# A nanobody against a DUF1033 family protein

The target is a DUF1033 family protein from Bacilli.

Target sequence: MYEVIYMKADFEPWWMFEGWEEEVLSRQTFFDECHAMNFLEETLSNLRVKYKNESVKKNCFFAFWSENEKLSCEACSDDLQIYHGIILLFEGRPYSKWK

Starting nanobody, numbered sequentially along the chain: QVQLQESGGGSVQAGGSLRLSCVASGSTFGILLIDWYRQAPGKQRELVAGIAYRGITDYGDFVKGRFTISRDNAKNTVYLQMDSLKPEDTAVYYCAARKRIARFMTKRYWGHGTQVTVSS

The two are predicted to dock like this:
Amino acid sequence: MYEVIYMKADFEPWWMFEGWEEEVLSRQTFFDECHAMNFLEETLSNLRVKYKNESVKKNCFFAFWSENEKLSCEACSDDLQIYHGIILLFEGRPYSKWK
Amino acid sequence: QVQLQESGGGSVQAGGSLRLSCVASGSTFGILLIDWYRQAPGKQRELVAGIAYRGITDYGDFVKGRFTISRDNAKNTVYLQMDSLKPEDTAVYYCAARKRIARFMTKRYWGHGTQVTVSS
Repeated sequence: MYEVIYMKADFEPWWMFEGWEEEVLSRQTFFDECHAMNFLEETLSNLRVKYKNESVKKNCFFAFWSENEKLSCEACSDDLQIYHGIILLFEGRPYSKWK
Repeated sequence: QVQLQESGGGSVQAGGSLRLSCVASGSTFGILLIDWYRQAPGKQRELVAGIAYRGITDYGDFVKGRFTISRDNAKNTVYLQMDSLKPEDTAVYYCAARKRIARFMTKRYWGHGTQVTVSS
């Protein structure tokens, strides 16, 4: 079972900090790899139009951001960068071709 | 409040090795990640390596294969083993931590930095 996760957080998705599942905004589930990859490709294409900054790790974690999308944090004495994260999961784990 | 203390910097010849240490103290509950950044004069600060509390690691592209990050939870210490050092690795190396202080709020703390100098 494949899942395409969309999340929004002040950290990049590949860290998978404890509790990251609470930051998930949507989840799409697929039994078929081709359908999952088509959905992922369409999702990434849409985000690439919207955000000029992108980073990819392990071909299954994608982070998108705009420099001006930040969360004000007085307790931090700083602004927090907001990341739009995409995660491709297989069997509940980060997708890997070399299983 | 989290305090970070770096150590292990110094001068070495190209091809040499150094081991940096970062000790976290104070209110360390809730630390999610400790990472190393570096900054050379006139350049932007860049990620070197990071280790999350659950053991996930990441490295800057320039590091691949030469540096290894590790953690000793009993000592609240993160190590950066730097091998095959090059003159372009010369920089101030900063330890940083990200601590969850609230939902959707991850505060970043910085150490004071330690100098690494690699001569040709």

All structures and binding effects here are computed, not measured.

## I56Q

The binder's Ile56, in CDR2, packs against the target's Trp15. For I56Q, the predicted binding verdict is neutral. Glutamine keeps the contact, perhaps because its methylene groups can still lie against the indole ring. The starting design remains the incumbent.

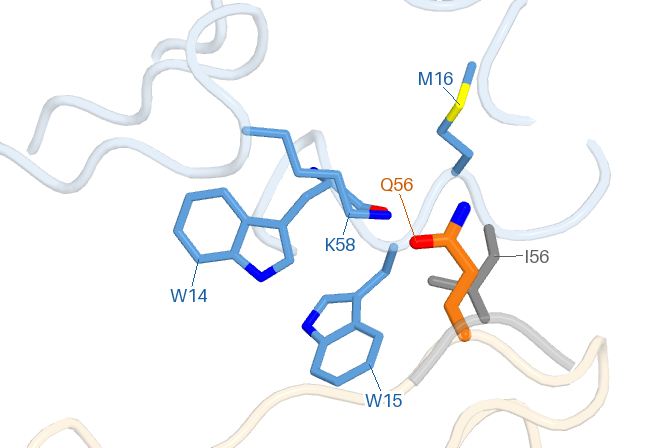
I56Q near target Trp14, Trp15 and Lys58, with the old side chain gray, the new one orange and target residues blue. Each close-up shows one of several predicted models, with close polar atoms joined by dashes; the description keeps to bonds found in a majority of the models.

## T106P

Thr106, in the binder's CDR3, hydrogen-bonds to target Asp10 through both backbone and side chain. Given T106P, the binder is predicted to bind far worse, and no reliable pose emerges. Proline has neither an amide hydrogen nor a hydroxyl, so it probably cannot maintain this pairing. Thr106 stays.

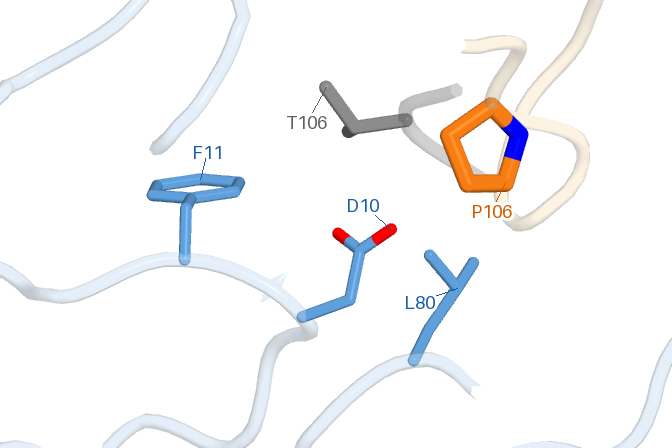
T106P with target Asp10, Phe11 and Leu80.

## L33V/R98W

The binder's Leu33, in CDR1, rests on target Trp15 and Phe17, while its Arg98, in CDR3, forms a salt bridge with target Glu12. The model says L33V/R98W strengthens the interface, and this mutant becomes the incumbent.

Val33 keeps leucine's partners, and Trp98 trades the salt bridge for packing on target Phe11, Trp15 and Phe17. Elsewhere in the binder, Ile56 moves from target Trp15 to Trp14, Thr57 gains a backbone hydrogen bond to Lys57, and Leu32 leaves Phe17. The binder's Arg100 gives up a hydrogen bond to the backbone of target Glu18 and gains contact with Phe11. Burying an indole among aromatic rings may be worth more than an exposed ion pair, and the smaller valine may make room, but neither mutation is tested alone.

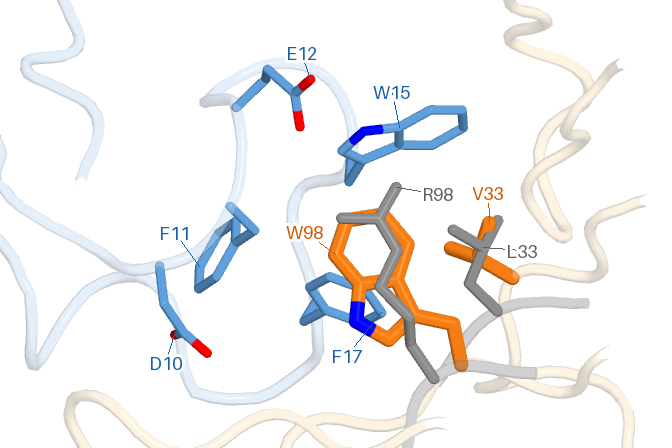
L33V/R98W with target Phe11, Glu12, Trp15 and Phe17.

## V33T/A52F

The binder's Val33 touches target Trp15 and Phe17, and its Ala52, in CDR2, also touches Trp15. Once V33T/A52F is in the sequence, predicted affinity is lower, so the incumbent stands.

Thr33 keeps both contacts and Phe52 adds target Lys57, but the pose shifts. The binder's Asp35 now meets target Trp15, and its Tyr53 meets Met16 and Phe61. Lost are the contacts of binder Ile56 with Trp14 and Asp58 with Trp15, along with Thr57's backbone hydrogen bond. The new ring may be too bulky, or the hydroxyl may suit the aromatic patch poorly.

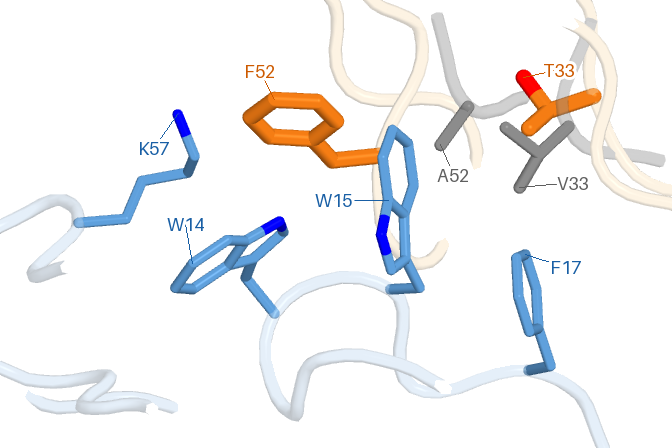
V33T/A52F with target Trp14, Trp15, Phe17 and Lys57.

## I56S/T57I

In the incumbent, Ile56 packs on target Trp14 and Lys58, and Thr57 makes its backbone hydrogen bond to target Lys57. With I56S/T57I, the predicted interaction suffers badly, leaving no dependable pose. Isoleucine could in principle keep a backbone bond, so serine's loss of nonpolar surface is the likelier cause, though the pair does not separate them. Neither is kept.

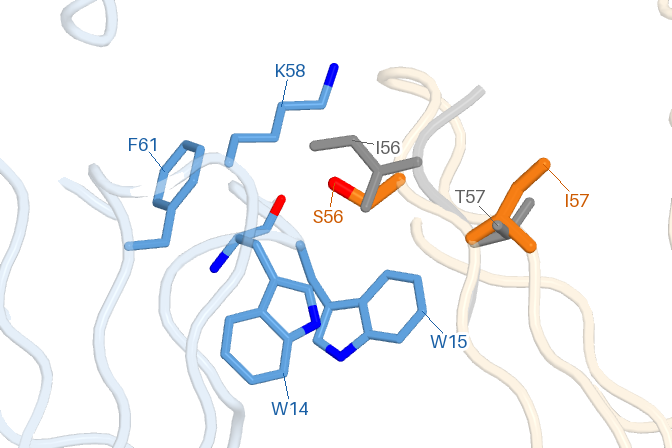
I56S/T57I laid onto the incumbent's pose, with target Trp14, Trp15, Lys58 and Phe61.

## G50F/R100N

The binder's Gly50, in CDR2, only grazes target Trp15. Its Arg100, in CDR3, lies against target Phe11, Phe17 and Gly19 and forms salt bridges with Glu22 and Glu23. For G50F/R100N, the predicted verdict is strongly unfavorable, with no trustworthy pose. Asparagine lacks arginine's reach and charge, and a phenyl ring may not fit where glycine sits. The incumbent holds.

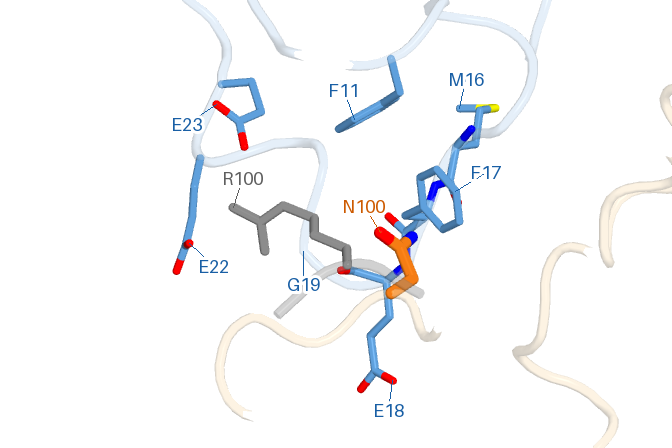
R100N laid onto the incumbent's pose, with target Phe11, Phe17, Glu22 and Glu23.

## R100H/F104Y

Along with Arg100 and its salt bridges, this mutant alters the binder's Phe104, a CDR3 residue that packs on target Lys8, Ala9, Leu71 and Ile82 and makes a backbone hydrogen bond to Glu23. Given R100H/F104Y, the binder is expected to bind much worse, and it cannot be placed with confidence. Histidine is shorter than arginine and mostly uncharged, while tyrosine brings a hydroxyl into a largely nonpolar site. Either could be responsible, and both are dropped.

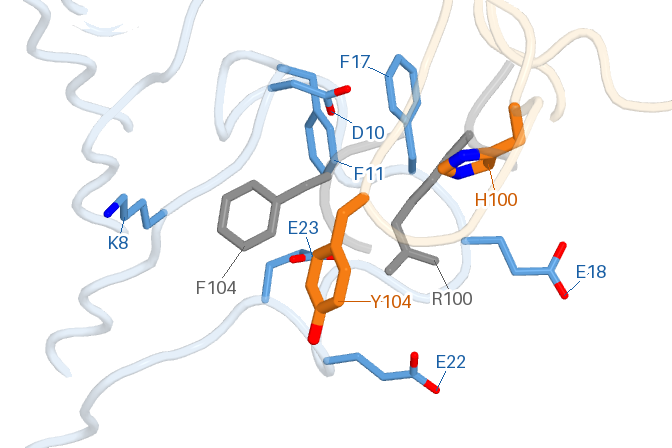
R100H/F104Y with target Lys8, Phe11, Phe17, Glu22 and Glu23.

## M105E

The binder's Met105, in CDR3, makes only glancing contact with target Asp10 and Leu80. The model says M105E greatly weakens the interface, and it finds no convincing pose. A carboxylate here would plausibly be repelled by Asp10 and poorly solvated beside Leu80, so even a lightly engaged position can restrict charge. Met105 is retained.

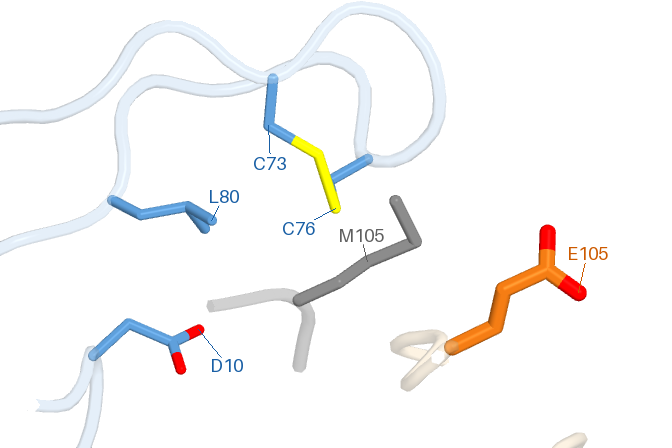
M105E laid onto the incumbent's pose, with target Asp10, Cys73, Cys76 and Leu80.

## F104E

The binder's Phe104 sits among target Ala9, Leu71, Ile82 and Lys8. Once F104E is in the sequence, predicted affinity is far lower and the pose is unresolved. Any attraction to Lys8 apparently cannot repay the cost of removing the ring and putting a charge against aliphatic side chains. Phenylalanine stays.

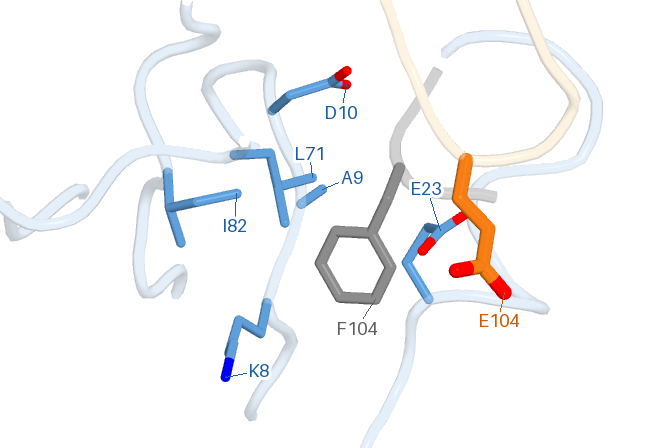
F104E with target Lys8, Ala9, Leu71 and Ile82.

## I56T

This mutant changes only the binder's Ile56, which lies on target Trp14 and Lys58. With I56T, the modelled interaction suffers severely, and no firm pose results. Threonine keeps the branching but is shorter and more polar. Glutamine was tolerated here, so length may matter more than polarity, although that test was made in the starting design, where the residue faced Trp15. Ile56 remains.

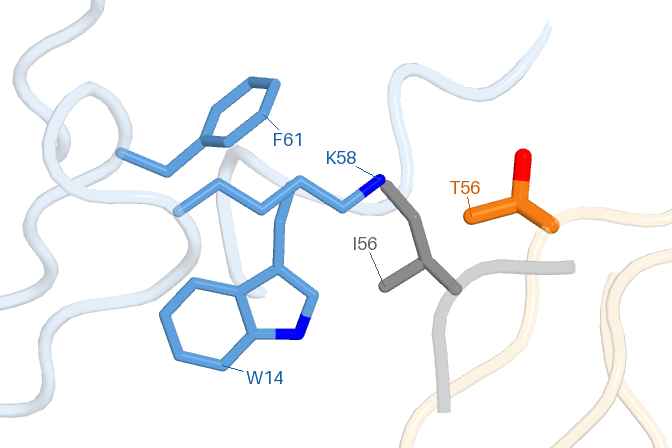
I56T with target Trp14, Lys58 and Phe61.

## G50R/R100M

The binder's Gly50 lies at the edge of target Trp15, and its Arg100 spans the target's phenylalanines and glutamates. For G50R/R100M, the computed verdict is heavily unfavorable, without a credible pose. Methionine can imitate arginine's aliphatic stem but not its salt bridges, and arginine at position 50 may crowd Trp15. The incumbent is unchanged.

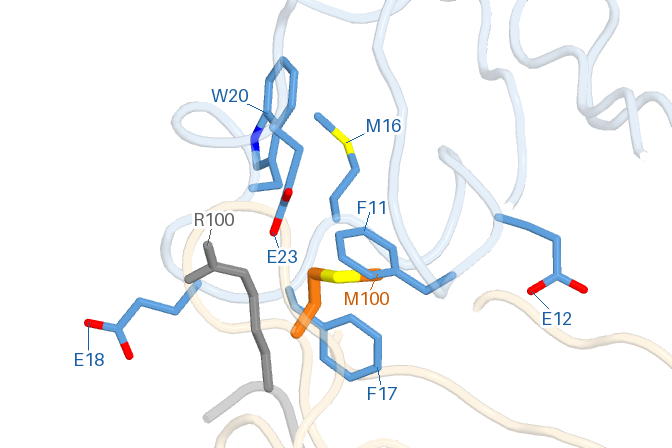
R100M laid onto the incumbent's pose, with target Phe11, Phe17, Glu18 and Glu23.

## I31S/R100S

The binder's Ile31, in CDR1, brushes target Phe17 and Glu18, while its Arg100 pairs with Glu22 and Glu23. Given I31S/R100S, the binder is predicted to bind far worse, and its placement becomes uncertain. Serine at position 100 offers neither charge nor much packing surface, which seems a greater loss than Ile31's marginal contacts. The pair is discarded.

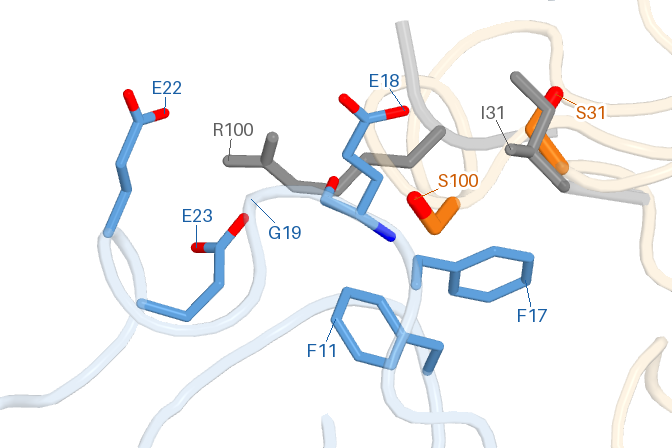
I31S/R100S laid onto the incumbent's pose, with target Phe17, Glu18, Glu22 and Glu23.

## W98S/R100S

The binder's Trp98 and Arg100 both pack on target Phe11 and Phe17, and Trp98 also reaches Trp15. The model says W98S/R100S drastically weakens the interface, yielding no reliable pose. Small polar side chains would presumably leave this aromatic surface uncovered and forfeit the salt bridges too. The incumbent keeps both residues.

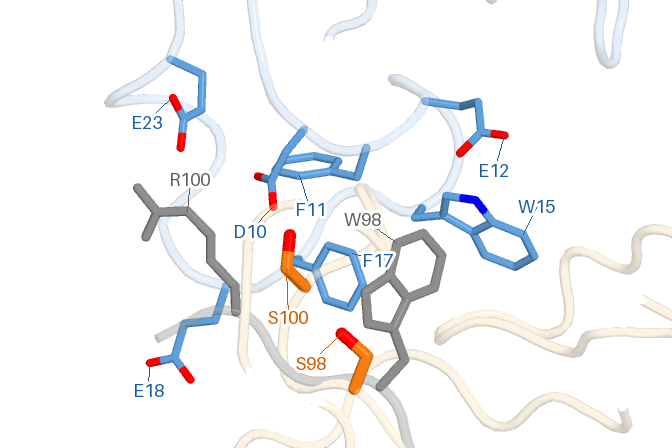
W98S/R100S laid onto the incumbent's pose, with target Phe11, Trp15, Phe17 and Glu23.

## I31L/A102G

The binder's Ile31 skims target Phe17 and Glu18, and its Ala102, in CDR3, skims Glu23. Once I31L/A102G is in the sequence, expected affinity is much lower, with no settled pose. Such faint contacts do not explain the result, though glycine might loosen the loop that presents Arg100 and Phe104. Neither mutation is carried forward.

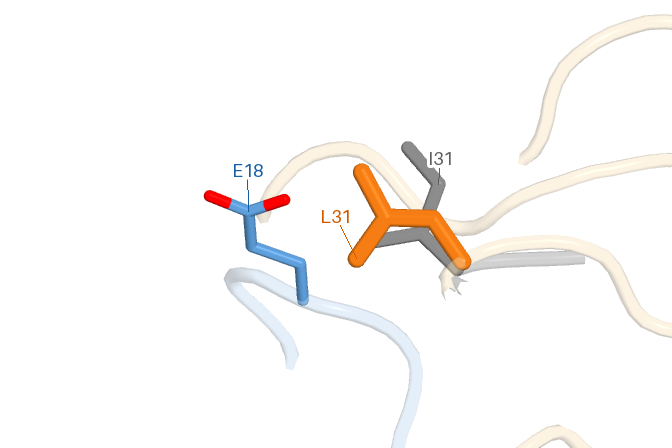
I31L laid onto the incumbent's pose, with target Glu18.

## V33S/I56S

The binder's Val33 covers target Trp15 and Phe17, and its Ile56 covers Trp14 and Lys58. With V33S/I56S, the predicted interaction suffers greatly, and no dependable pose is found. Both mutations strip nonpolar surface from beside a target tryptophan, in keeping with the earlier threonine mutants at these positions. The incumbent stays.

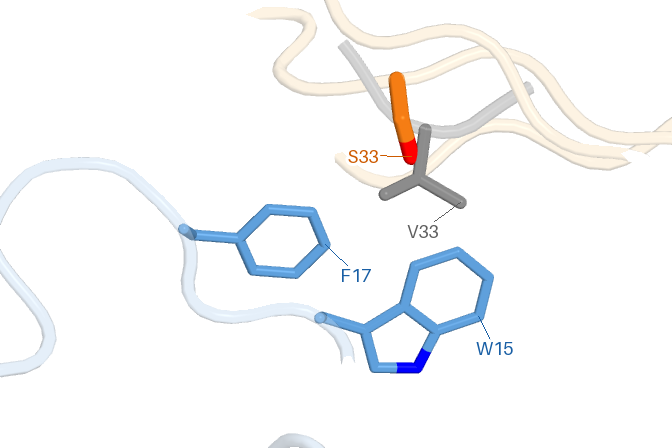
V33S with target Trp15 and Phe17.

## F104T/T106K

The binder's Phe104 occupies the site by target Leu71 and Ile82, while its Thr106 hydrogen-bonds to Asp10 and packs on Asp10 and Phe11. For F104T/T106K, the predicted verdict is sharply unfavorable, and the complex cannot be modelled confidently. Threonine is probably too small to replace the ring, and lysine, though opposite in charge to Asp10, may be too long to reproduce a close hydroxyl bond. Both are rejected.

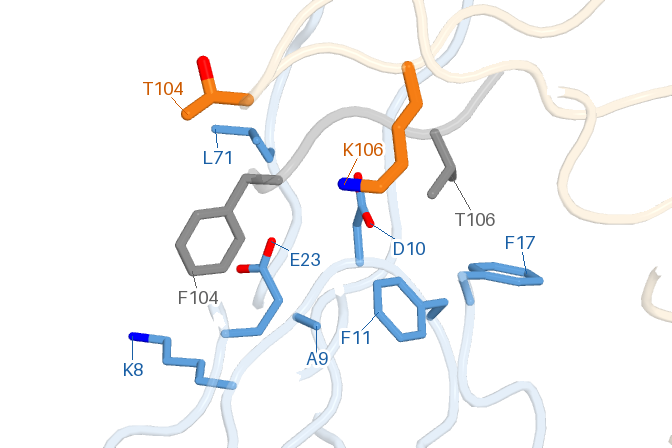
F104T/T106K with target Ala9, Asp10, Phe11 and Leu71.

## D58P/K107L

The binder's Asp58, in CDR2, packs on target Trp15 and Lys57 and forms a salt bridge with the latter, despite the like charge of Glu12 nearby. Its Lys107, in CDR3, hardly reaches target Ala75. Given D58P/K107L, the binder is expected to bind far worse, with no clear pose. Proline removes the salt bridge and may distort the backbone beside binder Thr57, although a cost from Leu107 cannot be excluded. The incumbent stands.

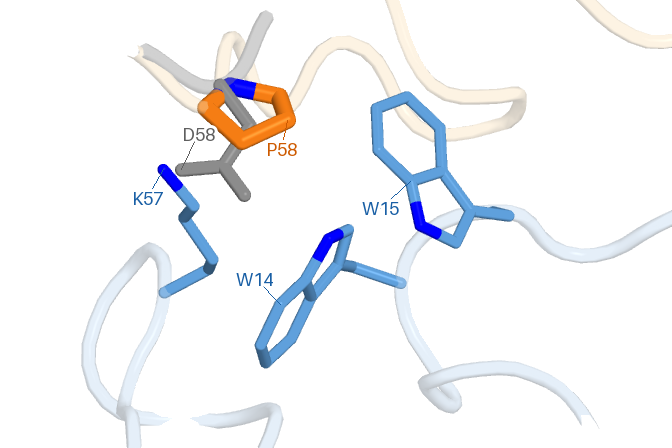
D58P laid onto the incumbent's pose, with target Trp14, Trp15 and Lys57.

## D35E/R54Q

Neither the binder's Asp35, in CDR1, nor its Arg54, in CDR2, has a lasting contact with the target. The model says D35E/R54Q strengthens the interface, and this mutant becomes the incumbent. Glu35 and Gln54 make no steady contact either, so direct interactions do not account for the gain. An indirect effect on loop shape is possible.

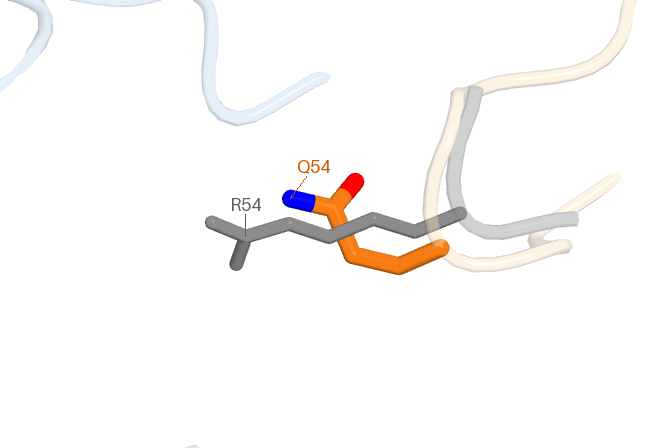
R54Q, with no target residue close enough to be drawn.

## I31D

In the new incumbent, Ile31 packs against target Glu18. Once I31D is in the sequence, predicted affinity is higher, and the mutation is kept. Asp31 lies near the like charge of Glu18, which would ordinarily be a penalty, so its local contact does not explain the outcome. The binder's Met105 does gain a backbone hydrogen bond to target Asp10, which may reflect a small adjustment in how CDR3 sits.

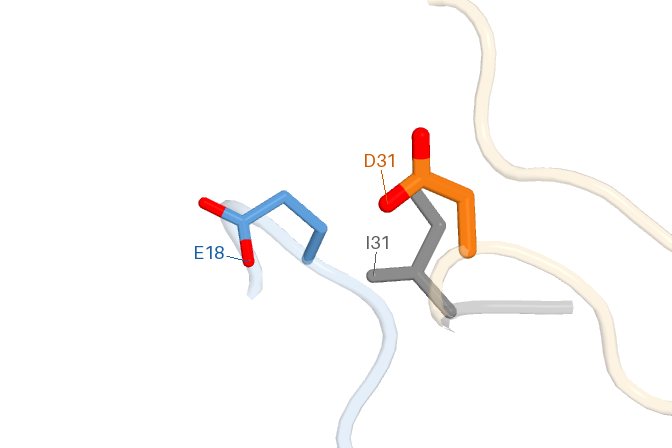
I31D with target Glu18.

## The resulting design

The best design overall carries I31D/L33V/D35E/R54Q/R98W. It is predicted to bind far better than the starting nanobody, and its interface is modelled with confidence.

Final sequence: QVQLQESGGGSVQAGGSLRLSCVASGSTFGDLVIEWYRQAPGKQRELVAGIAYQGITDYGDFVKGRFTISRDNAKNTVYLQMDSLKPEDTAVYYCAAWKRIARFMTKRYWGHGTQVTVSS

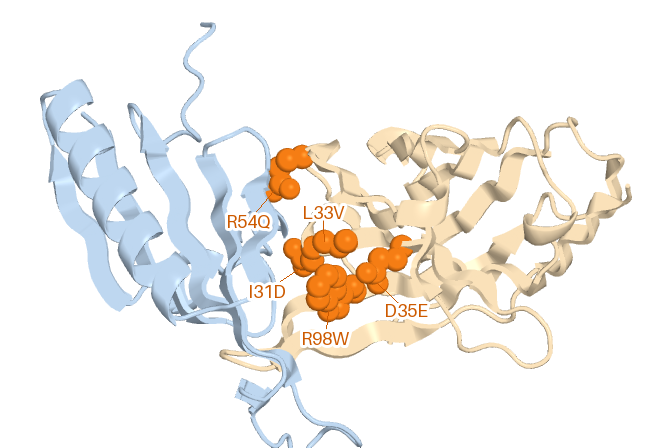
The final complex, with the target pale blue, the binder pale orange and the side chains that differ from the start as orange spheres.

## What this target wants

The predictions favor nonpolar cover for the target's Phe11, Trp14, Trp15 and Phe17. The binder supplies it with tryptophan at 98, compact valine and alanine at 33 and 52, and isoleucine at 56. A separate site around target Ala9, Leu71 and Ile82 is best served by phenylalanine at binder position 104.

Polar contacts surround this packing. The binder's Arg100 lies along the target's phenylalanines and pairs with Glu22 and Glu23; every mutant replacing it fares much worse in the predictions, though each also carries another mutation. The binder's Arg103 engages the same glutamates, its Thr106 and the backbone of Met105 hydrogen-bond to target Asp10, and its Asp58 and the backbone of Thr57 hold target Lys57.

The predictions disfavor glutamate at binder positions 104 and 105, proline at 106 and a short polar residue at 56. On the weaker evidence of paired mutations, they also disfavor bulk at 50 and 52, polarity at 33 and proline at 58. At the periphery they favor Asp31 and the combination of Glu35 with Gln54, for reasons the contacts leave unclear.